User: The target is a cupin domain protein from Actinomycetota: MELVHLTPTADELLAAAREASSGRAARSIRSGRDARLRQTLMALTRGRGLDDHVAPGEATLQVVVGSVRLRWEEQALDLDAGDWVELPDAVHALDAETDAVVLLTVSVR

The starting antibody Fv, with each chain numbered sequentially, is: VH: QVQLVESGGGVVQPGRSLRLSCAASGFNFEEAQMHWVRQAPGKGLEWVAVMFDIYNIIDYVDSVKGRFTISRDNSKNTLYLQMNRLRAEDTAVYYCARLNITYDPDDGKKAYLTFDVWGQGTTVTVSS VL: DIQMTQSPSSLSASVGDRVTITCRASQGIDYYLGWYQQKPGKAPKRLIYAADNLASGVPSRFSGSGSGTEFTLTISSVQPEDFVTYYCLQDYYRPFTFGGGTKVEIK

Predicted starting complex, target first:
């Protein structure tokens, strides 16, 4: 088992996201050959995000730093650091309202 | 226009290595779920591998685990398949394909994931 | 792994015939079943997605039905260009698995 320090990792990812043309940087937190539970820490610079997509299984989003907007089916939800939500079983998108870091968790089939 | 173009196929001896490339254009490659699918001569289709970075997904069919590695270079919009310790049974045409959102024609809020774009394929022949 | 049993492996038909191809999944896959057409030397082409949805640009003579473990592709009136090979695909569980294929031949 390996300890991950999320706050220092989030700082590193934000720096990388600012250098990336996509405005995004991500790191695997939990993965593995037979693991169904997968976790990714993702930094997004203000005004960037994730385009419309469908999660590949049951998924949650937790905001570690900053603020984001989750959009789906003509609806939107604003989330701040410390907030957690189950991602909808529908097409959804994510917008960074500030420089932000989120923890994405998915149970893959 | 959305396009996938494979390259890097060839004739190699058993035990050798080969790296396939799939050049992508016309879509947000970094966020795309990308797959490799192969077809042995005169045989059916076999799924080989998936890569979907957003959700930290990399998986393989059992017959290639430990020998093949899927990867991508987002700066070049290119998907790769590194094939090591090749065997005769790896002889096939290799396709890259995108699994993407396709909306229900009657309910624009429902969506499904389907293979909507395929490359033309690149041929790998493993023989002594 | 999910086994997809596609039948028949081949069939003969005349232009205008109704053609039916079936796929059976070894366990429930809900509606996560696609049908693909493949002409010789070409990549597969999507016909049907999510069991019964006709893909854009595909002729209306193609239709899909079924859910759970039993699925059917129907060509209501076979045309000359339809004498090619068809595959079902389950994309519910990894590894994704294809049926063995059905070659539709001219009688």
């Amino acid at each position: 088992m390996e300890l991950v320090h999320l706050t220092p990792t989030a700082d590193e990812l934000l720096a990388a996201a600012r250098e990336a043309s996509s405005g995004r940087a991500a790191r695997s937190i939990r993965s593995g050959r037979d693991a169904r539970l997968r976790q990714t820490l993702m930094a997004l610079t203000r005004g960037r995000g994730l385009d419309d997509h469908v999660a590949p299984g049951e998924a949650t989003l937790q905001v570690v730093v900053g603020s984001v907007r989750l959009r789906w089916e003509e609806q939107a939800l604003d989330l701040d650091a410390g907030d957690w939500v189950e991602l909808p079983d529908a097409v959804h998108a994510l917008d960074a309202e500030t420089d932000a870091v989120v923890l994405l968790t998915v149970s893959v089939r | 226009q959305v396009q996938l173009v494979e390259s890097g196929g060839g004739v190699v001896q058993p035990g050798r290595s080969l790296r396939l490339s799939c050049a992508a254009s016309g879509f947000n490659f970094e966020e795309a779920q990308m797959h490799w699918v192969r077809q042995a001569p005169g045989k059916g289709l076999e799924w080989v591998a998936v890569m979907f970075d957003i959700y930290n997904i990399i998986d393989y069919v059992d017959s290639v685990k430990g020998r093949f590695t899927i990867s991508r270079d987002n700066s070049k919009n290119t998907l790769y398949l590194q094939m090591n310790r090749l065997r005769a049974e790896d002889t096939a045409v290799y396709y890259c394909a995108r699994l993407n959102i396709t909306y229900d024609p009657d309910d624009g809020k429902k969506a499904y994931l389907t293979f909507d774009v395929w490359g033309q394929g690149t041929t790998v022949t493993v023989s002594s | 792994d999910i086994q997809m049993t596609q039948s028949p492996s081949s069939l003969s038909a005349s232009v205008g015939d109704r053609v039916t191809i079936t796929c059976r999944a070894s366990q429930g896959i809900d509606y996560y079943l696609g049908w693909y057409q493949q002409k010789p030397g070409k990549a597969p082409k999507r016909l049907i997605y999510a069991a019964d949805n006709l893909a854009s640009g595909v002729p209306s003579r193609f239709s899909g039905s079924g859910s759970g473990t039993e699925f059917t592709l129907t060509i209501s009136s076979v045309q000359p260009e339809d004498f090619v090979t068809y595959y079902c695909l389950q994309d519910y569980y990894r590894p994704f698995t294809f049926g063995g294929g059905t070659k539709v031949e001219i009688k």

Advisor: All structures and binding effects discussed here are computed predictions, not measurements.

User: What do heavy-chain Y55E and D59N do together with light-chain Y93F?

Advisor: Heavy-chain Y55 hydrogen-bonds to target H53 and lies against A55, P56 and V106, heavy-chain D59 forms a salt bridge with target R38, and light-chain Y93 touches target R109. The predicted effect is strongly negative, with no reliable binding arrangement. Putting a charge in a largely nonpolar site while removing a salt bridge is a plausible cause.

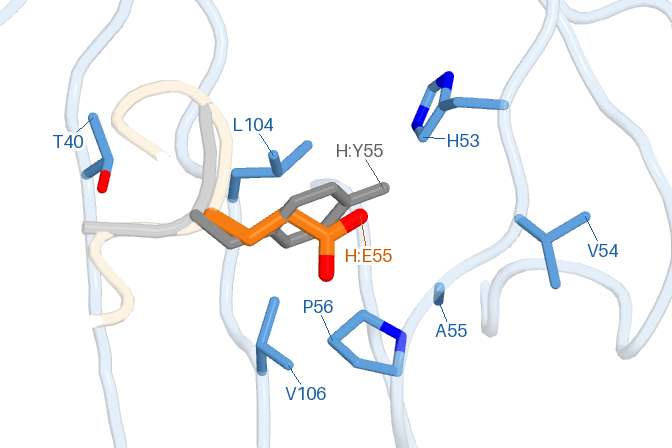
Heavy-chain Y55E near target H53, P56 and V106, with the old side chain gray, the new one orange and target residues blue. The close-ups each come from a single predicted structure, whose polar contacts are dashed; the text goes by what most predictions agree on, which may be fewer bonds.

User: How about heavy-chain E31D and A32Y with light-chain Y92K?

Advisor: Heavy-chain E31 pairs with target R24 and touches L50 and D51, heavy-chain A32 has no steady contact, and light-chain Y92 rests on target R109. The set is predicted to weaken binding greatly. D31 keeps the salt bridge but leaves L50, Y32 finds no partner, and K92 only grazes R109. Lysine beside arginine may be repulsive, though no mutation is isolated.

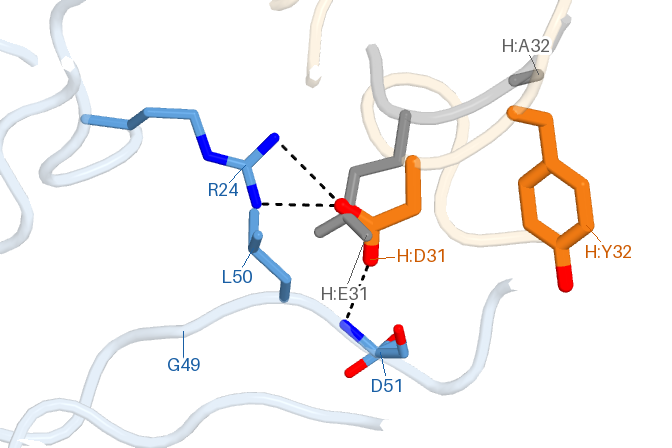
Heavy-chain E31D and A32Y with target R24, L50 and D51.

User: And heavy-chain E30V and A111F with light-chain R94Q?

Advisor: Heavy-chain E30 forms a salt bridge with target R24, heavy-chain A111 brushes target V54 and V91, and light-chain R94 contacts target V108. This combination is computed to be unfavorable. F111 reaches target V54 and A90, but V30 cannot pair with R24 and Q94 leaves V108. Those losses probably outweigh the added nonpolar contact.

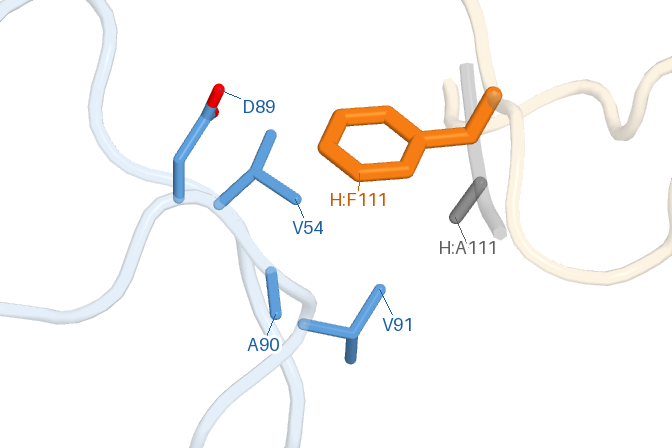
Heavy-chain A111F with target V54, A90 and V91.

User: What about heavy-chain E30Y, D59E and I101L?

Advisor: E30 and D59 pair with target R24 and R38, respectively, while I101 sits against target D52, H53, V54 and V91. The mutations are predicted to impair binding. E59 and L101 keep their partners, but Y30 touches R24 without a salt bridge, again suggesting that the acid matters. Heavy-chain Y103 and K109 also lose their target contacts.

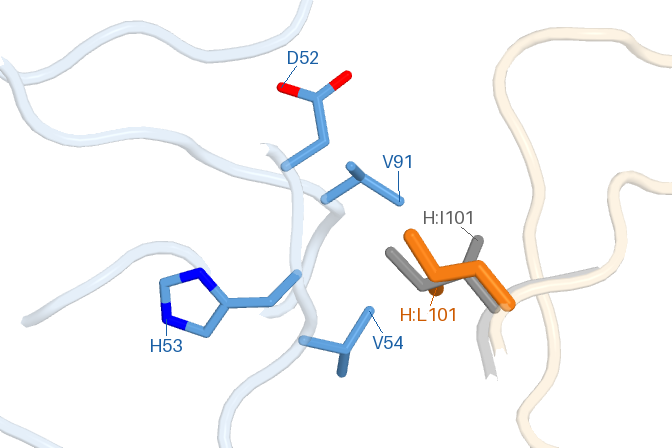
Heavy-chain I101L with target D52, H53, V54 and V91.

User: Does light-chain Y31N alone do anything?

Advisor: Y31 has no steady target contact, and the predicted effect is neutral. Asparagine makes none either, so the position probably contributes little. The starting design remains the current lead.

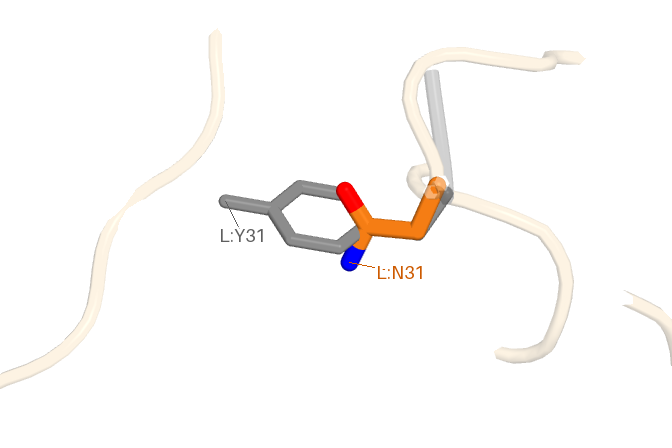
Light-chain Y31N, with no target residue close enough to draw.

User: What happens with heavy-chain E31D and N56Q?

Advisor: E31 pairs with target R24, touches L50 and hydrogen-bonds to the D51 backbone, while N56 hydrogen-bonds to target S28. The pair is predicted to strengthen binding and enters the current lead. D31 keeps its salt bridge and backbone bond. The longer Q56 trades its hydrogen bond for contact across target A26, S28 and T40. Heavy-chain I54 gains target H53, and Y55 gains L104 while losing its H53 hydrogen bond. Broader packing may explain the result, but neither mutation can take sole credit.

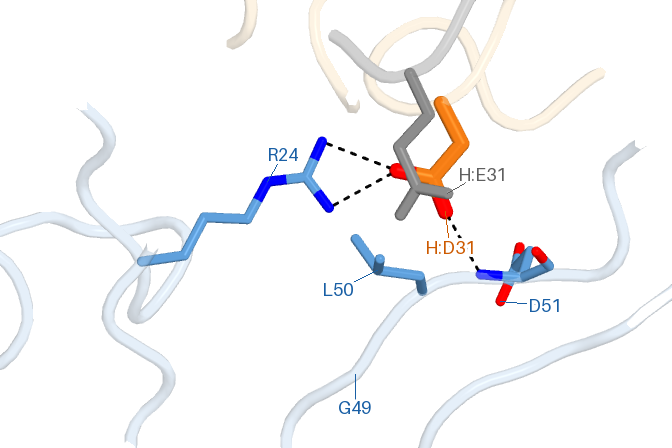
Heavy-chain E31D with target R24, L50 and D51.

User: What follows from heavy-chain K109A and L113T?

Advisor: K109 skims target E73, and L113 leans on target V54. Here the predicted effect is negative. A109 touches E73, while T113 has no steady contact. Losing a positive charge near an acid, or making position 113 polar, could be responsible.

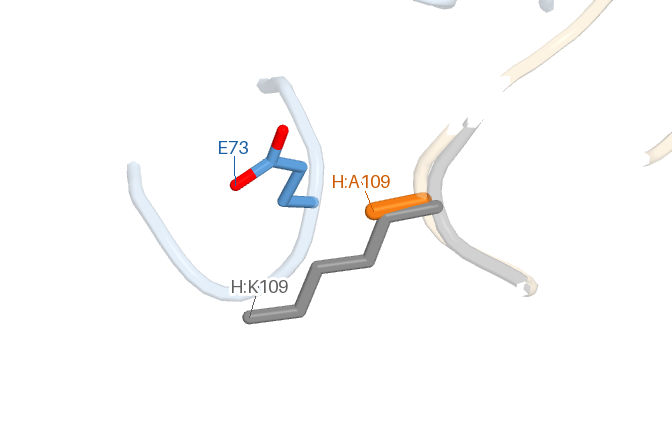
Heavy-chain K109A with target E73.

User: And heavy-chain I57Y and I101V with light-chain R94T?

Advisor: Heavy-chain I57 rests on target P56, heavy-chain I101 on target D52, H53 and V91, and light-chain R94 shares a backbone hydrogen bond with target R109. Together the mutations are predicted to weaken binding. Y57 adds V108, but the smaller V101 keeps only V91, T94 has no steady contact, and heavy-chain D59 loses target R38. Reduced packing and the broken salt bridge are likely contributors.

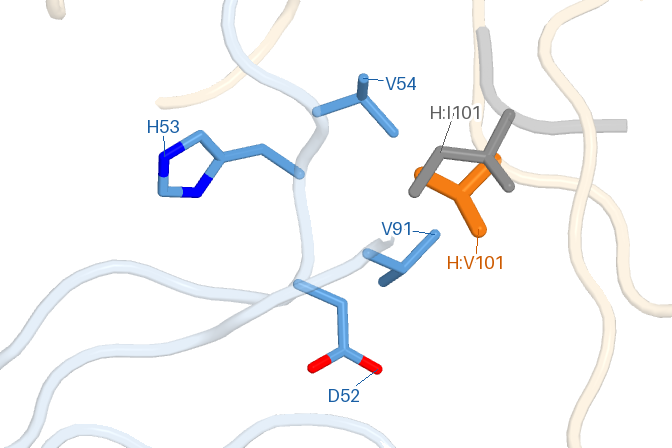
Heavy-chain I101V with target D52, H53, V54 and V91.

User: How do heavy-chain N28L and I57V fare?

Advisor: N28 hydrogen-bonds to target D51, and I57 contacts target P56. The pair is computed to be highly unfavorable. L28 touches D51 but its side chain cannot hydrogen-bond, V57 only brushes its neighbors, and heavy-chain E30 loses its salt bridge to target R24. The interface seems to loosen in both regions.

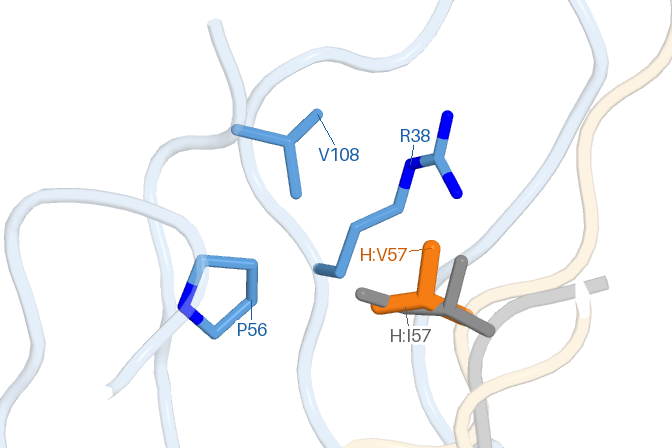
Heavy-chain I57V with target R38, P56 and V108.

User: What about heavy-chain D31N and I57L?

Advisor: D31 pairs with target R24 despite lying near the like-charged D51, and I57 sits on target P56. This round is predicted to impair binding. N31 hydrogen-bonds to R24 and D51 but gives up the salt bridge, and L57 makes only glancing contact. The acid's attraction may outweigh its repulsion, or isoleucine's shape may fit better.

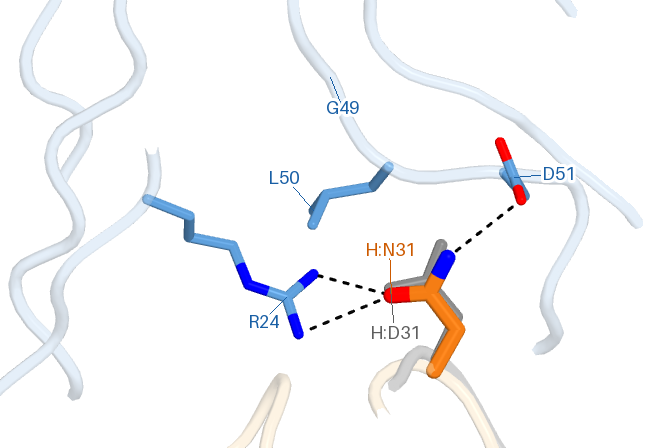
Heavy-chain D31N with target R24, L50 and D51.

User: What does heavy-chain Y55W do with light-chain Y92R and Y93W?

Advisor: Heavy-chain Y55 lies among target H53, A55, P56, L104 and V106, and both light-chain tyrosines contact target R109. The predicted effect is strongly negative. W55 extends to target A59 and L87, and W93 stays on R109. However, R92 hardly reaches R109, and light-chain positions 92 and 94 lose their backbone hydrogen bonds to it. As with lysine, a positive charge at 92 looks suspect.

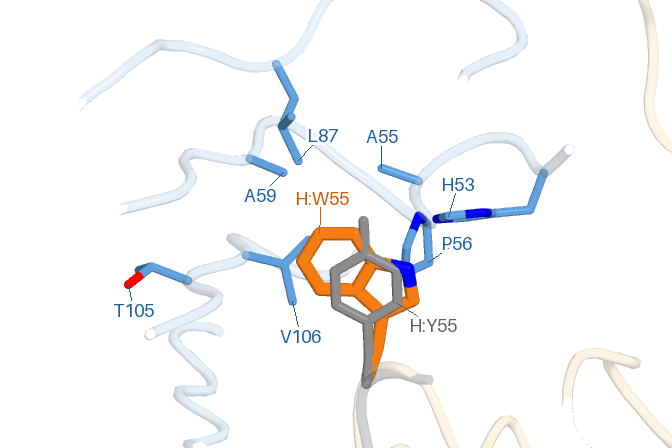
Heavy-chain Y55W with target H53, P56, A59, L87 and V106.

User: And heavy-chain A111G alone?

Advisor: A111 only grazes target V91. The mutation is computed to be unfavorable. G111 still brushes V91, along with V54, so contacts explain little. Glycine may make the loop too flexible.

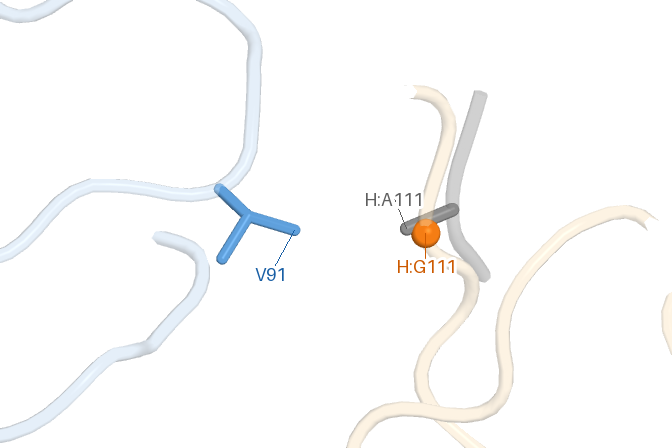
Heavy-chain A111G with target V91.

User: What about light-chain P95I?

Advisor: P95 lies against target R33. Replacing it is predicted to improve binding, and I95 joins the current lead. The contacts give no clear reason: I95 has no steady partner here, heavy-chain D62 and L113 lose target R33 and V54, and light-chain R94 swaps its backbone bond with target R109 for packing. Removing proline may let the loop settle differently.

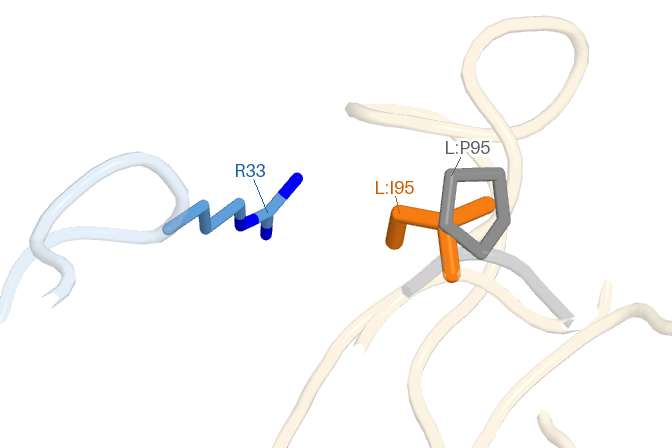
Light-chain P95I with target R33.

User: How about heavy-chain I54V and D59P with light-chain Y92L?

Advisor: Heavy-chain I54 contacts target L50 and H53, heavy-chain D59 pairs with target R38, and light-chain Y92 rests on target R109. The set is predicted to weaken binding severely, and no dependable complex emerges. Proline removes the charge and may distort the backbone, while the other mutations shrink contacting side chains.

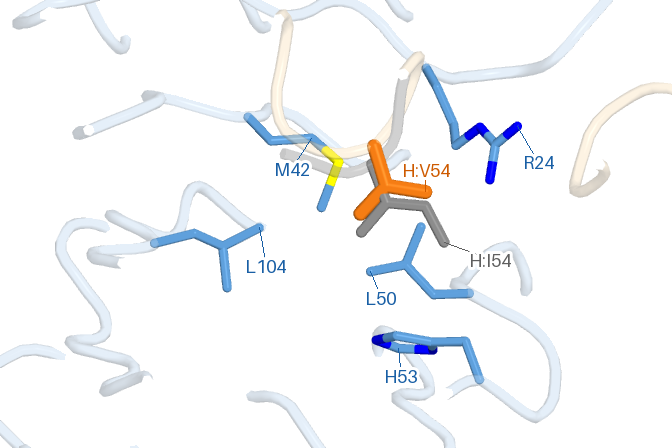
Heavy-chain I54V with target M42, L50, H53 and L104.

User: And heavy-chain L113V with light-chain Y93E and R94T?

Advisor: Heavy-chain L113 now has no steady contact, and light-chain Y93 touches target R109. Light-chain R94 contacts target V108 and R109 and pairs with D34, but lies near the like-charged R38. The predicted effect is positive, so all three enter the current lead. V113 makes no steady contact, E93 skims R109, T94 keeps V108, and light-chain Y32 gains R109. Less positive charge may suit this arginine-rich surface, although R94T also appeared in an unfavorable set, so context may matter.

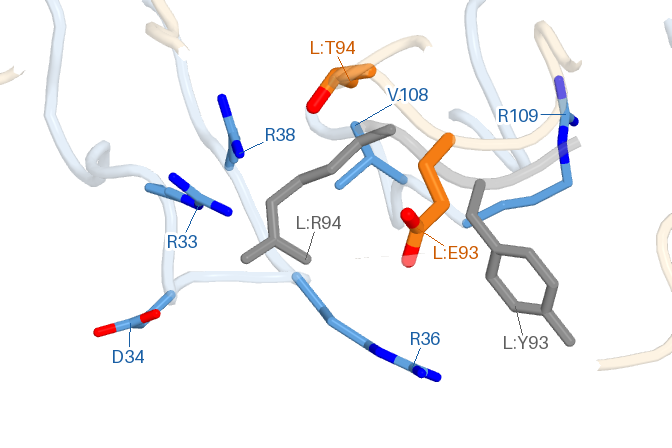
Light-chain R94T and Y93E with target D34, R38, V108 and R109.

User: What does light-chain Y92W do?

Advisor: Y92 lies against target R109 and shares a hydrogen bond with it involving the backbone. Predicted binding is essentially unchanged, so tyrosine stays. W92 preserves both interactions, suggesting that either aromatic ring serves.

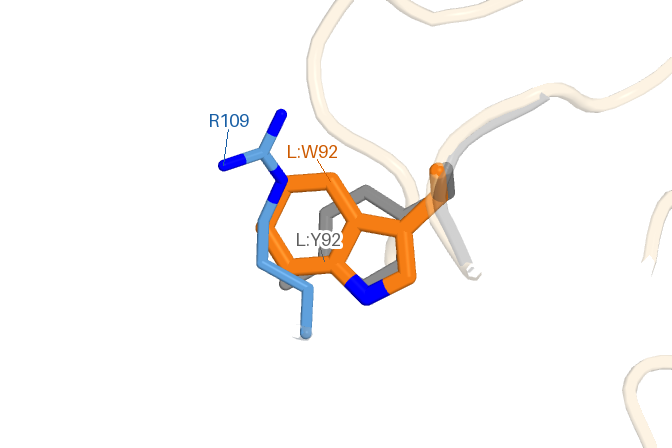
Light-chain Y92W with target R109.

User: What about heavy-chain Y55R and I57G with light-chain Y32L?

Advisor: Heavy-chain Y55 contacts target T40, H53, A55, P56 and V106, heavy-chain I57 touches P56, and light-chain Y32 touches target R109. The combination is computed to be very unfavorable, leaving no trustworthy placement. A charge in the nonpolar site and the loss of neighboring packing are likely causes.

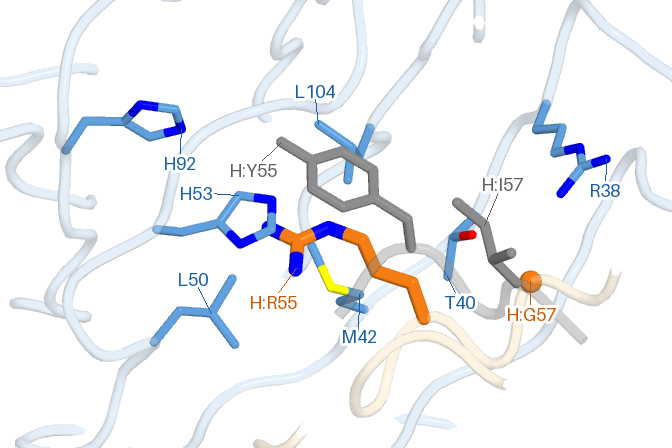
Heavy-chain Y55R and I57G with target R38, T40, H53 and L104.

User: Which design comes out best, and what does this target want?

Advisor: The best carries heavy-chain E31D, N56Q and L113V with light-chain Y93E, R94T and P95I, and is predicted to bind far more strongly than the start: VH: QVQLVESGGGVVQPGRSLRLSCAASGFNFEDAQMHWVRQAPGKGLEWVAVMFDIYQIIDYVDSVKGRFTISRDNSKNTLYLQMNRLRAEDTAVYYCARLNITYDPDDGKKAYVTFDVWGQGTTVTVSS VL: DIQMTQSPSSLSASVGDRVTITCRASQGIDYYLGWYQQKPGKAPKRLIYAADNLASGVPSRFSGSGSGTEFTLTISSVQPEDFVTYYCLQDYETIFTFGGGTKVEIK

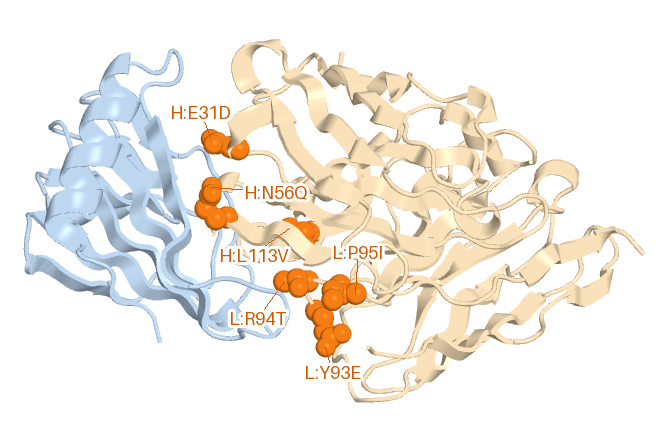
The final complex, with the target pale blue, the binder pale orange and side chains that differ from the start as orange spheres.

The predictions favor acids facing the target's arginines: heavy-chain E30 and D31 at R24, and heavy-chain D59 at R38. In the final model, heavy-chain D62 and light-chain D1 also pair with target R33, which light-chain I95 now touches.

They favor close packing from heavy-chain I54, Y55, I57 and I101 around target L50, H53, P56, V91 and V106, with hydrogen-bonding N28 at target D51 and the longer Q56 across target A26 and T40. On the light-chain side, they favor an aromatic residue at 92 against target R109, supported by Y32, and an uncharged T94 at target V108.

They argue against charges at heavy-chain 55, positive residues at light-chain 92, removing the paired acids, shrinking the isoleucines, and glycine at heavy-chain 111. Of these warnings, only the last rests on an isolated mutation; the others are inferred from combinations.